Side-chain edits in a minibinder against an AP complex mu/sigma domain

Target, an AP complex mu/sigma subunit domain-containing protein from Bilateria: MIHSLFLINSSGDIFLEKHWKSVVSRSVCDYFFEAQERATEAENVPPVIPTPHHYLLSVYRHKIFFVAVIQTEVPPLFVIEFLHRVVDTFQYYYSGISILMQHASPFAQ

Starting minibinder, 84 residues: LREKVKGLVDYALMSLMEPIEKFGKEDSELAFEIALQGLDLSRDILVFKYGSDPNFDEAELDRMIDNATADLIKHNEEFVAANQ

Modelled complex:
């Protein structure tokens, strides 16, 4: 299962987080922030980031990183495909994505 | 507002059936579990978007999500049966 999901803007702000497993610390996102800094461009952030206790899997769409945290050896392509389906669901109505963009940056629109 | 929320729940349900079909042969339990996580996330986003609207009925949303969950369970059961 996915342990946690974080929505992170290009500025590195976590503006939505959801935990299905309470053992995941917000500090796990420090590994993602480190990769974000090294990448320079958002498109260059690695989609799979191994950490000592978890894997971080991310999709970058609409200036938002959708970062999933898994602990078991779940196929990364499976989770990445799930993240794309989540984004597609809310993009279909645009209002869902617009709400996410509003909280990612007050001045994004 | 009720109709817009219902449409979003229905769209989420339909979109989450695709991962079950695509990855369910490899690991149907994982695919189904992740699809349920998708519905749970969809509920939270809808509450976040519409929760301050005085016409928003969160209990009605919970019923819509429960119905979508039952449909997803049925879909998963049919998929598993068809692929045995």
């Amino acid at each position: 299962m996915i342990h946690s999901l974080f929505l992170i803007n290009s500025s590195g702000d976590i503006f939505l987080e959801k935990h299905w497993k309470s053992v995941v610390s917000r500090s796990v996102c420090d590994y993602f922030f480190e990769a974000q800094e090294r990448a320079t461009e958002a498109e260059n952030v690695p989609p799979v980031i191994p950490t000592p206790h978890h894997y971080l899997l991310s999709v970058y769409r609409h200036k938002i990183f959708f970062v999933a945290v898994i602990q078991t050896e779940v196929p990364p392509l499976f989770v990445i495909e799930f993240l794309h389906r989540v984004v597609d669901t809310f993009q279909y109505y645009y209002s869902g994505i617009s709400i996410l963009m509003q909280h990612a940056s007050p001045f994004a629109q | 507002l009720r109709e817009k929320v219902k449409g979003l729940v229905d769209y989420a349900l339909m979109s989450l059936m695709e991962p079950i079909e695509k990855f369910g042969k490899e690991d149907s339990e994982l695919a189904f579990e992740i699809a349920l996580q998708g519905l749970d996330l969809s509920r939270d986003i809808l509450v976040f978007k519409y929760g301050s609207d005085p016409n928003f009925d969160e209990a009605e949303l919970d019923r819509m999500i429960d119905n979508a969950t039952a449909d997803l369970i049925k879909h998963n059961e049919e998929f598993v049966a068809a692929n045995q």

The site is a largely hydrophobic surface that includes target Leu5, Trp20, Phe78, Phe82, Val86 and Phe90, with charges at Lys18, Glu81 and Arg85. Binder helices 1 and 2 lie against it. All structures and effects on binding here are computed, not measured. Each mutant is built on and compared with the baseline, the best design so far.

1. Binder Tyr11, in helix 1, rests against target Thr89 and Tyr92. What does Y11F do? Prediction: affinity is about the same, so the baseline stays. Phe11 keeps both contacts and adds target Asp88 and Tyr93, suggesting that the hydroxyl is dispensable.

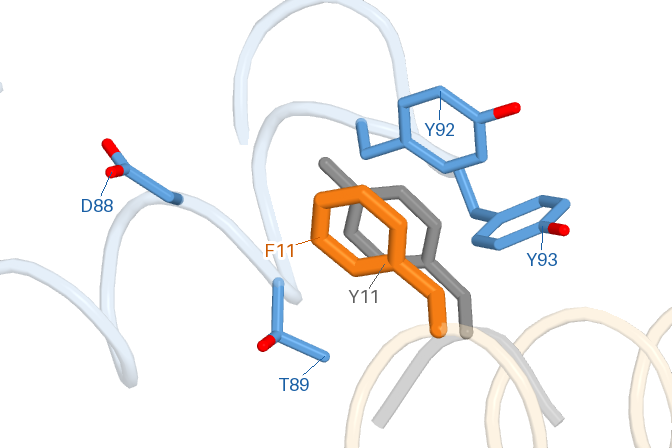
Y11F beside target Asp88, Thr89, Tyr92 and Tyr93, with the old side chain gray, the new one orange and target residues blue. Dashes in these pictures mark polar contacts in a single prediction; the text follows the consensus of the predictions, so the two can differ.

2. Binder Leu8, in helix 1, touches target Tyr93. How does L8F fare? Prediction: affinity holds level, and Leu8 stays. The ring also reaches target Thr89 and Phe90, but leucine may already supply enough hydrophobic surface here.

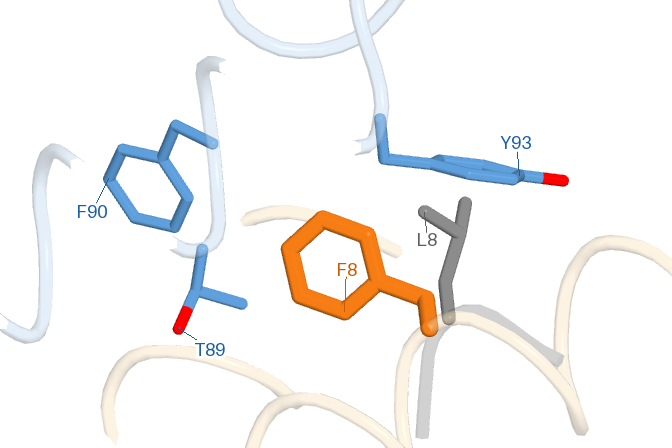
L8F with target Thr89, Phe90 and Tyr93.

3. Binder Gly7, in helix 1, has no lasting target contact. What follows from G7M? Prediction: affinity hardly moves, and the edit is dropped. Methionine only grazes target Tyr92, probably burying too little surface to matter.

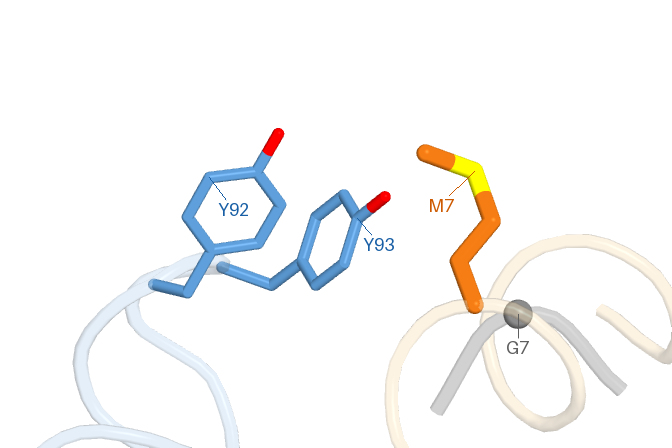
G7M near target Tyr92 and Tyr93.

4. Binder Phe23, in helix 1, lies against target Phe78 and Glu81. What does F23Y bring? Prediction: no clear shift in affinity, so Phe23 remains. Tyrosine keeps both partners, while binder Ile34 loses contact with target Phe78. The shared ring seems to serve with or without a hydroxyl.

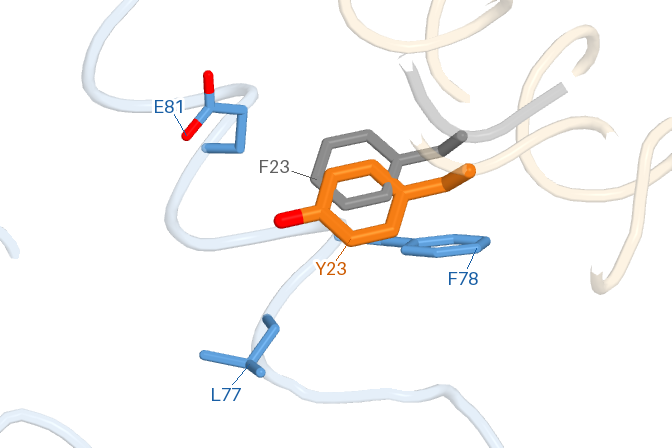
F23Y with target Leu77, Phe78 and Glu81.

5. Binder Ala12, in helix 1, just brushes target Thr89. What happens with A12H? Prediction: affinity is essentially unchanged, and the baseline stands. Histidine settles against that threonine. Elsewhere, binder Glu33 gains a hydrogen bond to the target Met1 backbone and binder Asp40 loses packing against target Lys18, changes that may offset each other.

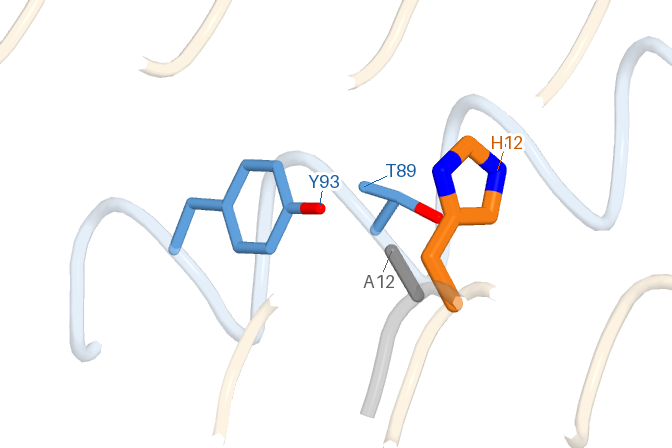
A12H beside target Thr89 and Tyr93.

6. What if Y11S removes the binder ring that meets target Thr89 and Tyr92? Prediction: affinity stays about level, and Tyr11 is retained. Serine scarcely reaches target Thr89. Binder Ser42 picks up target Phe90, while binder Leu41 loses target Lys18. The ring's contacts apparently contribute little overall.

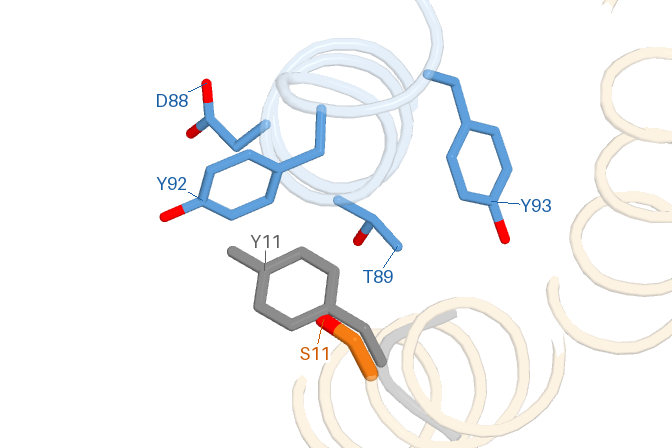
Y11S with target Asp88, Thr89, Tyr92 and Tyr93.

7. Binder Lys49, in helix 2, makes glancing contact with target Ile99. How does K49M fare? Prediction: affinity rises, and this mutant becomes the baseline. Met49 nestles among target Phe90, Gly96, Ile99 and Leu100, and binder Leu8 and Ser42 now touch that phenylalanine too. A flexible, uncharged chain probably suits this nonpolar patch, where lysine's charge would be costly to bury.

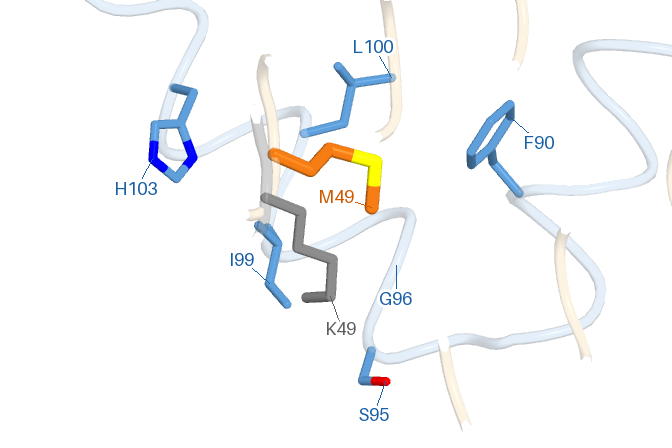
K49M among target Phe90, Gly96, Ile99 and Leu100.

8. Binder Leu41, in helix 2, sits against target Leu5, Trp20 and Val86. What does L41Q do? Prediction: affinity falls sharply, so Leu41 stays. Of those partners, glutamine keeps only Leu5, and binder Leu8 and Ser42 lose target Phe90. The likely cause is a polar amide giving up water in a hydrophobic pocket without gaining hydrogen bonds in return.

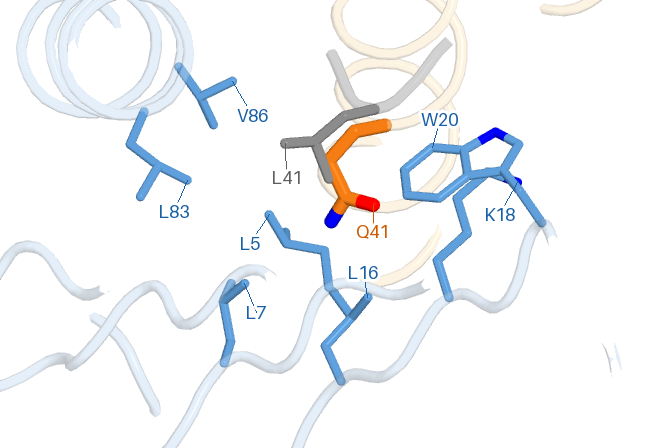
L41Q among target Leu5, Lys18, Trp20 and Val86.

9. Binder Leu8 touches target Thr89, Phe90 and Tyr93, and binder Ser42, in helix 2, meets the same Phe90. What comes of L8M/S42I? Prediction: affinity rises, and both edits enter the baseline. Met8 contacts target Phe90 and Tyr93, while Ile42 spans target Val86, Thr89 and Phe90. Replacing a small polar group with a hydrophobic one plausibly improves the fit, but neither edit is tested alone.

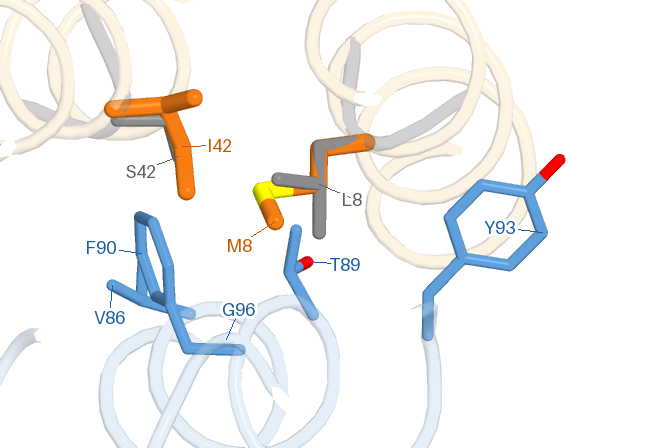
L8M/S42I with target Val86, Thr89, Phe90 and Tyr93.

10. Binder Asp40 and Asp44, in helix 2, form salt bridges with target Lys18, and Asp40 hydrogen-bonds to target Trp20. What is the effect of D40M/D44Y? Prediction: affinity changes little, and the aspartates stay. Met40 only skims target Trp20. Tyr44 covers target Leu16, Glu17 and Lys18 and hydrogen-bonds to the Glu17 backbone, perhaps compensating for the lost salt bridges.

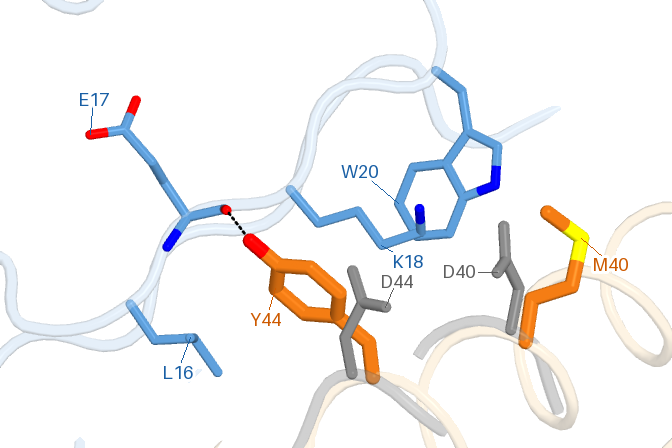
D40M/D44Y with target Leu16, Glu17, Lys18 and Trp20.

11. Binder Met8 lies against target Phe90 and Tyr93. How does M8Y compare? Prediction: affinity is similar, so Met8 remains. Tyrosine adds target Thr89 and Gly96, with a hydrogen bond to the latter's backbone. That bond may merely replace one with water, at a position that accepts several large side chains.

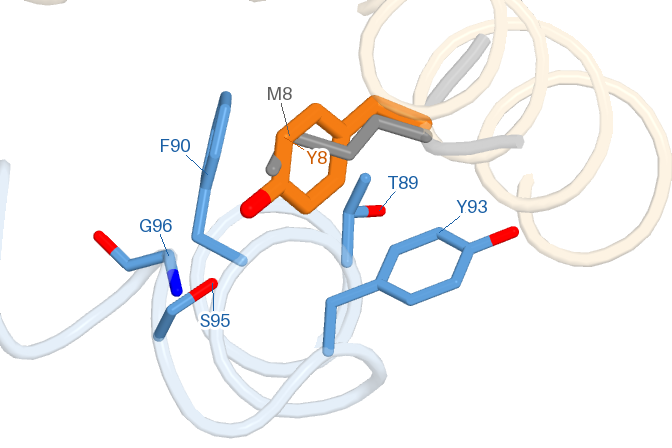
M8Y with target Thr89, Phe90, Tyr93 and Gly96.

12. Binder Ala12 now contacts target Thr89, and binder Ala35, in helix 2, contacts target Phe82. What does A12S/A35I do? Prediction: affinity falls, and both alanines stay. Ser12 keeps its partner, but Ile35 meets target Phe78 instead, and binder Leu30 loses that ring. Isoleucine may crowd the interface, or serine may weaken the helix; the pair cannot separate these explanations.

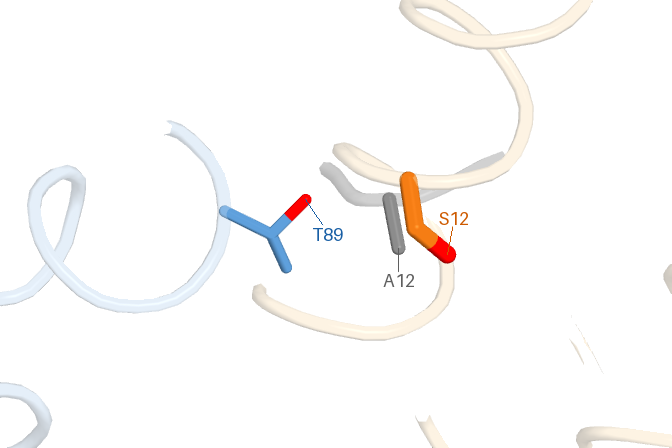
The A12S edit beside target Thr89.

13. Binder Glu26, in helix 1, leans on target Phe78. What happens with E26W? Prediction: affinity holds steady, and the baseline is unchanged. Tryptophan makes only faint contact with that ring, suggesting that its extra surface goes largely unused.

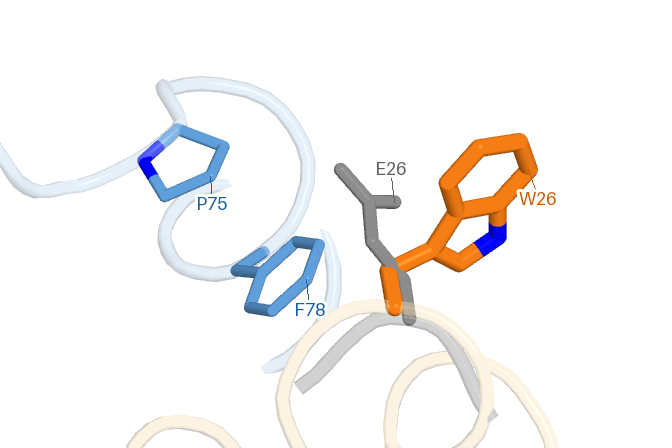
E26W near target Pro75 and Phe78.

14. Binder Asp71, in helix 3, has no persistent target contact. How does D71N fare? Prediction: affinity is much the same, and Asp71 stays. Asparagine also finds no partner, so the charge is probably too remote to matter.

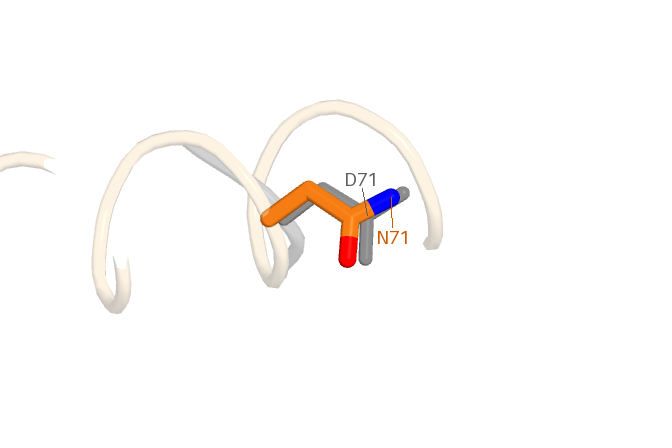
D71N, with no target residue close enough to draw.

15. Binder Ile42 spans target Val86, Thr89 and Phe90. What follows from I42L? Prediction: affinity barely shifts, and Ile42 is kept. Leucine retains only target Phe90, which binder Leu46 loses, while binder Met8 gains target Thr89. Either hydrophobic shape appears acceptable, perhaps because the neighbours adjust.

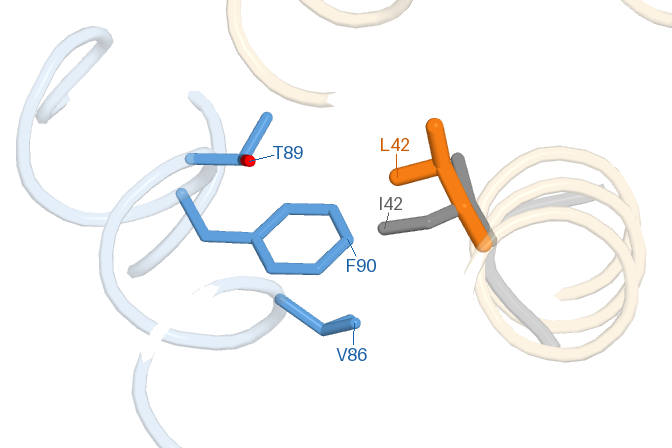
I42L with target Val86, Thr89 and Phe90.

16. Binder Pro19, in helix 1, touches target Glu81, Phe82 and Arg85. What does P19Y do? Prediction: affinity rises substantially, making this the baseline. Tyr19 keeps those partners, packs against target Phe78 and hydrogen-bonds to its backbone. Binder Ser15 gains hydrogen bonds to target Arg85, though some packing elsewhere is lost. The ring probably complements the target's aromatic patch, and replacing proline, which lacks a backbone NH, may also steady the helix.

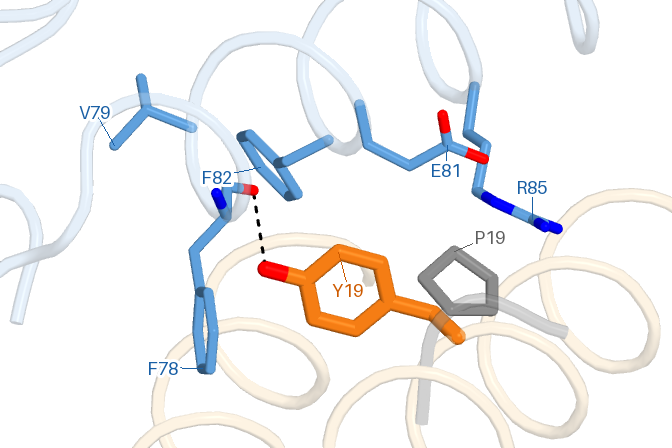
P19Y among target Phe78, Glu81, Phe82 and Arg85.

17. Binder Asp40 and Asp44 still pair with target Lys18, with Asp40 also bonded to target Trp20. How does D40Q/D44Q compare? Prediction: affinity remains about even, so the baseline stands. Gln40 hydrogen-bonds to target Trp20, and Gln44 to target Lys18 and the Glu17 backbone. Neutral hydrogen bonds seem able to substitute for the salt bridges.

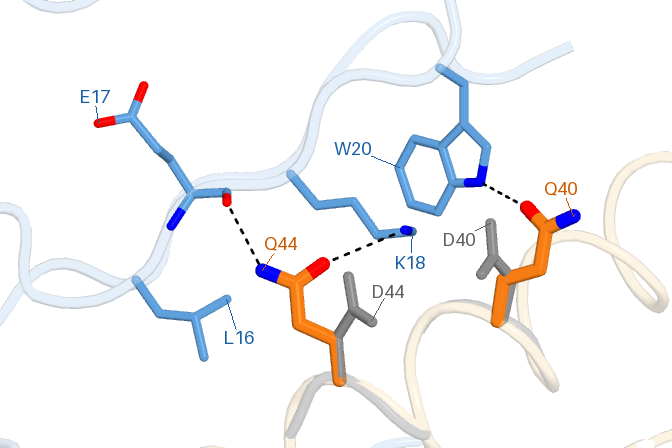
D40Q/D44Q with target Leu16, Glu17, Lys18 and Trp20.

18. Binder Tyr11 contacts target Asp88, Thr89 and Tyr92, and binder Leu30, in helix 2, contacts target Val74 and Phe78. What comes of Y11F/L30V? Prediction: no appreciable change in affinity, and neither edit is kept. Both new residues retain their partners, which likely explains the tie.

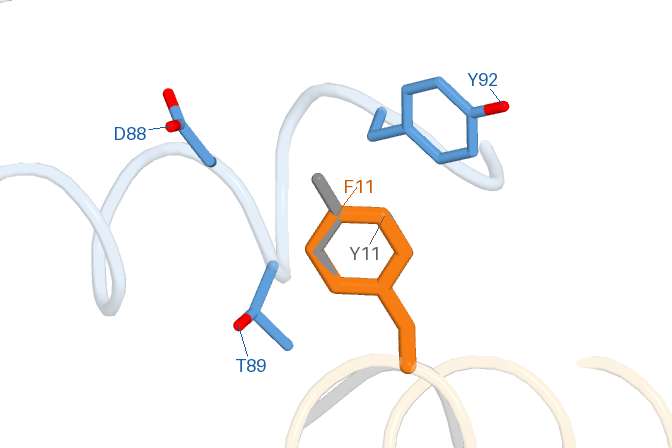
The Y11F edit with target Asp88, Thr89 and Tyr92.

The best design overall carries L8M/P19Y/S42I/K49M. Its predicted affinity is far above that of the start, and its interface is modelled with confidence.

Final sequence: LREKVKGMVDYALMSLMEYIEKFGKEDSELAFEIALQGLDLIRDILVFMYGSDPNFDEAELDRMIDNATADLIKHNEEFVAANQ

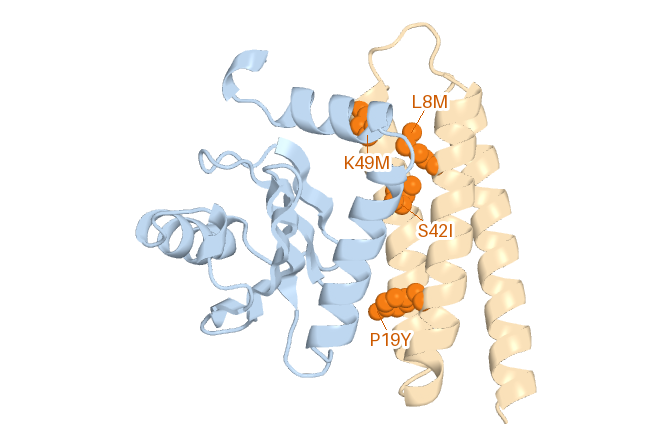
The final complex, with the target pale blue, the binder pale orange and side chains that differ from the start as orange spheres.

The predictions favor a binder that covers this target's nonpolar surface with both helices. They prefer tyrosine to proline at binder position 19, against target Phe78 and Phe82, and methionine to lysine at 49, against target Phe90, Ile99 and Leu100. Binder position 41 favors leucine, facing target Leu5, Trp20 and Val86. Around target Phe90, binder Met8 together with isoleucine or leucine at 42 serves well, and position 8 also accepts aromatic rings.

Near target Lys18, binder positions 40 and 44 tolerate either salt bridges or neutral pairs that make replacement contacts. The edits tried at binder positions 7, 11, 23, 26, 30 and 71 leave predicted affinity about level, so an added contact need not be a gain. The predictions argue against combining Ser12 with Ile35 in the binder, and strongly against polar glutamine at position 41.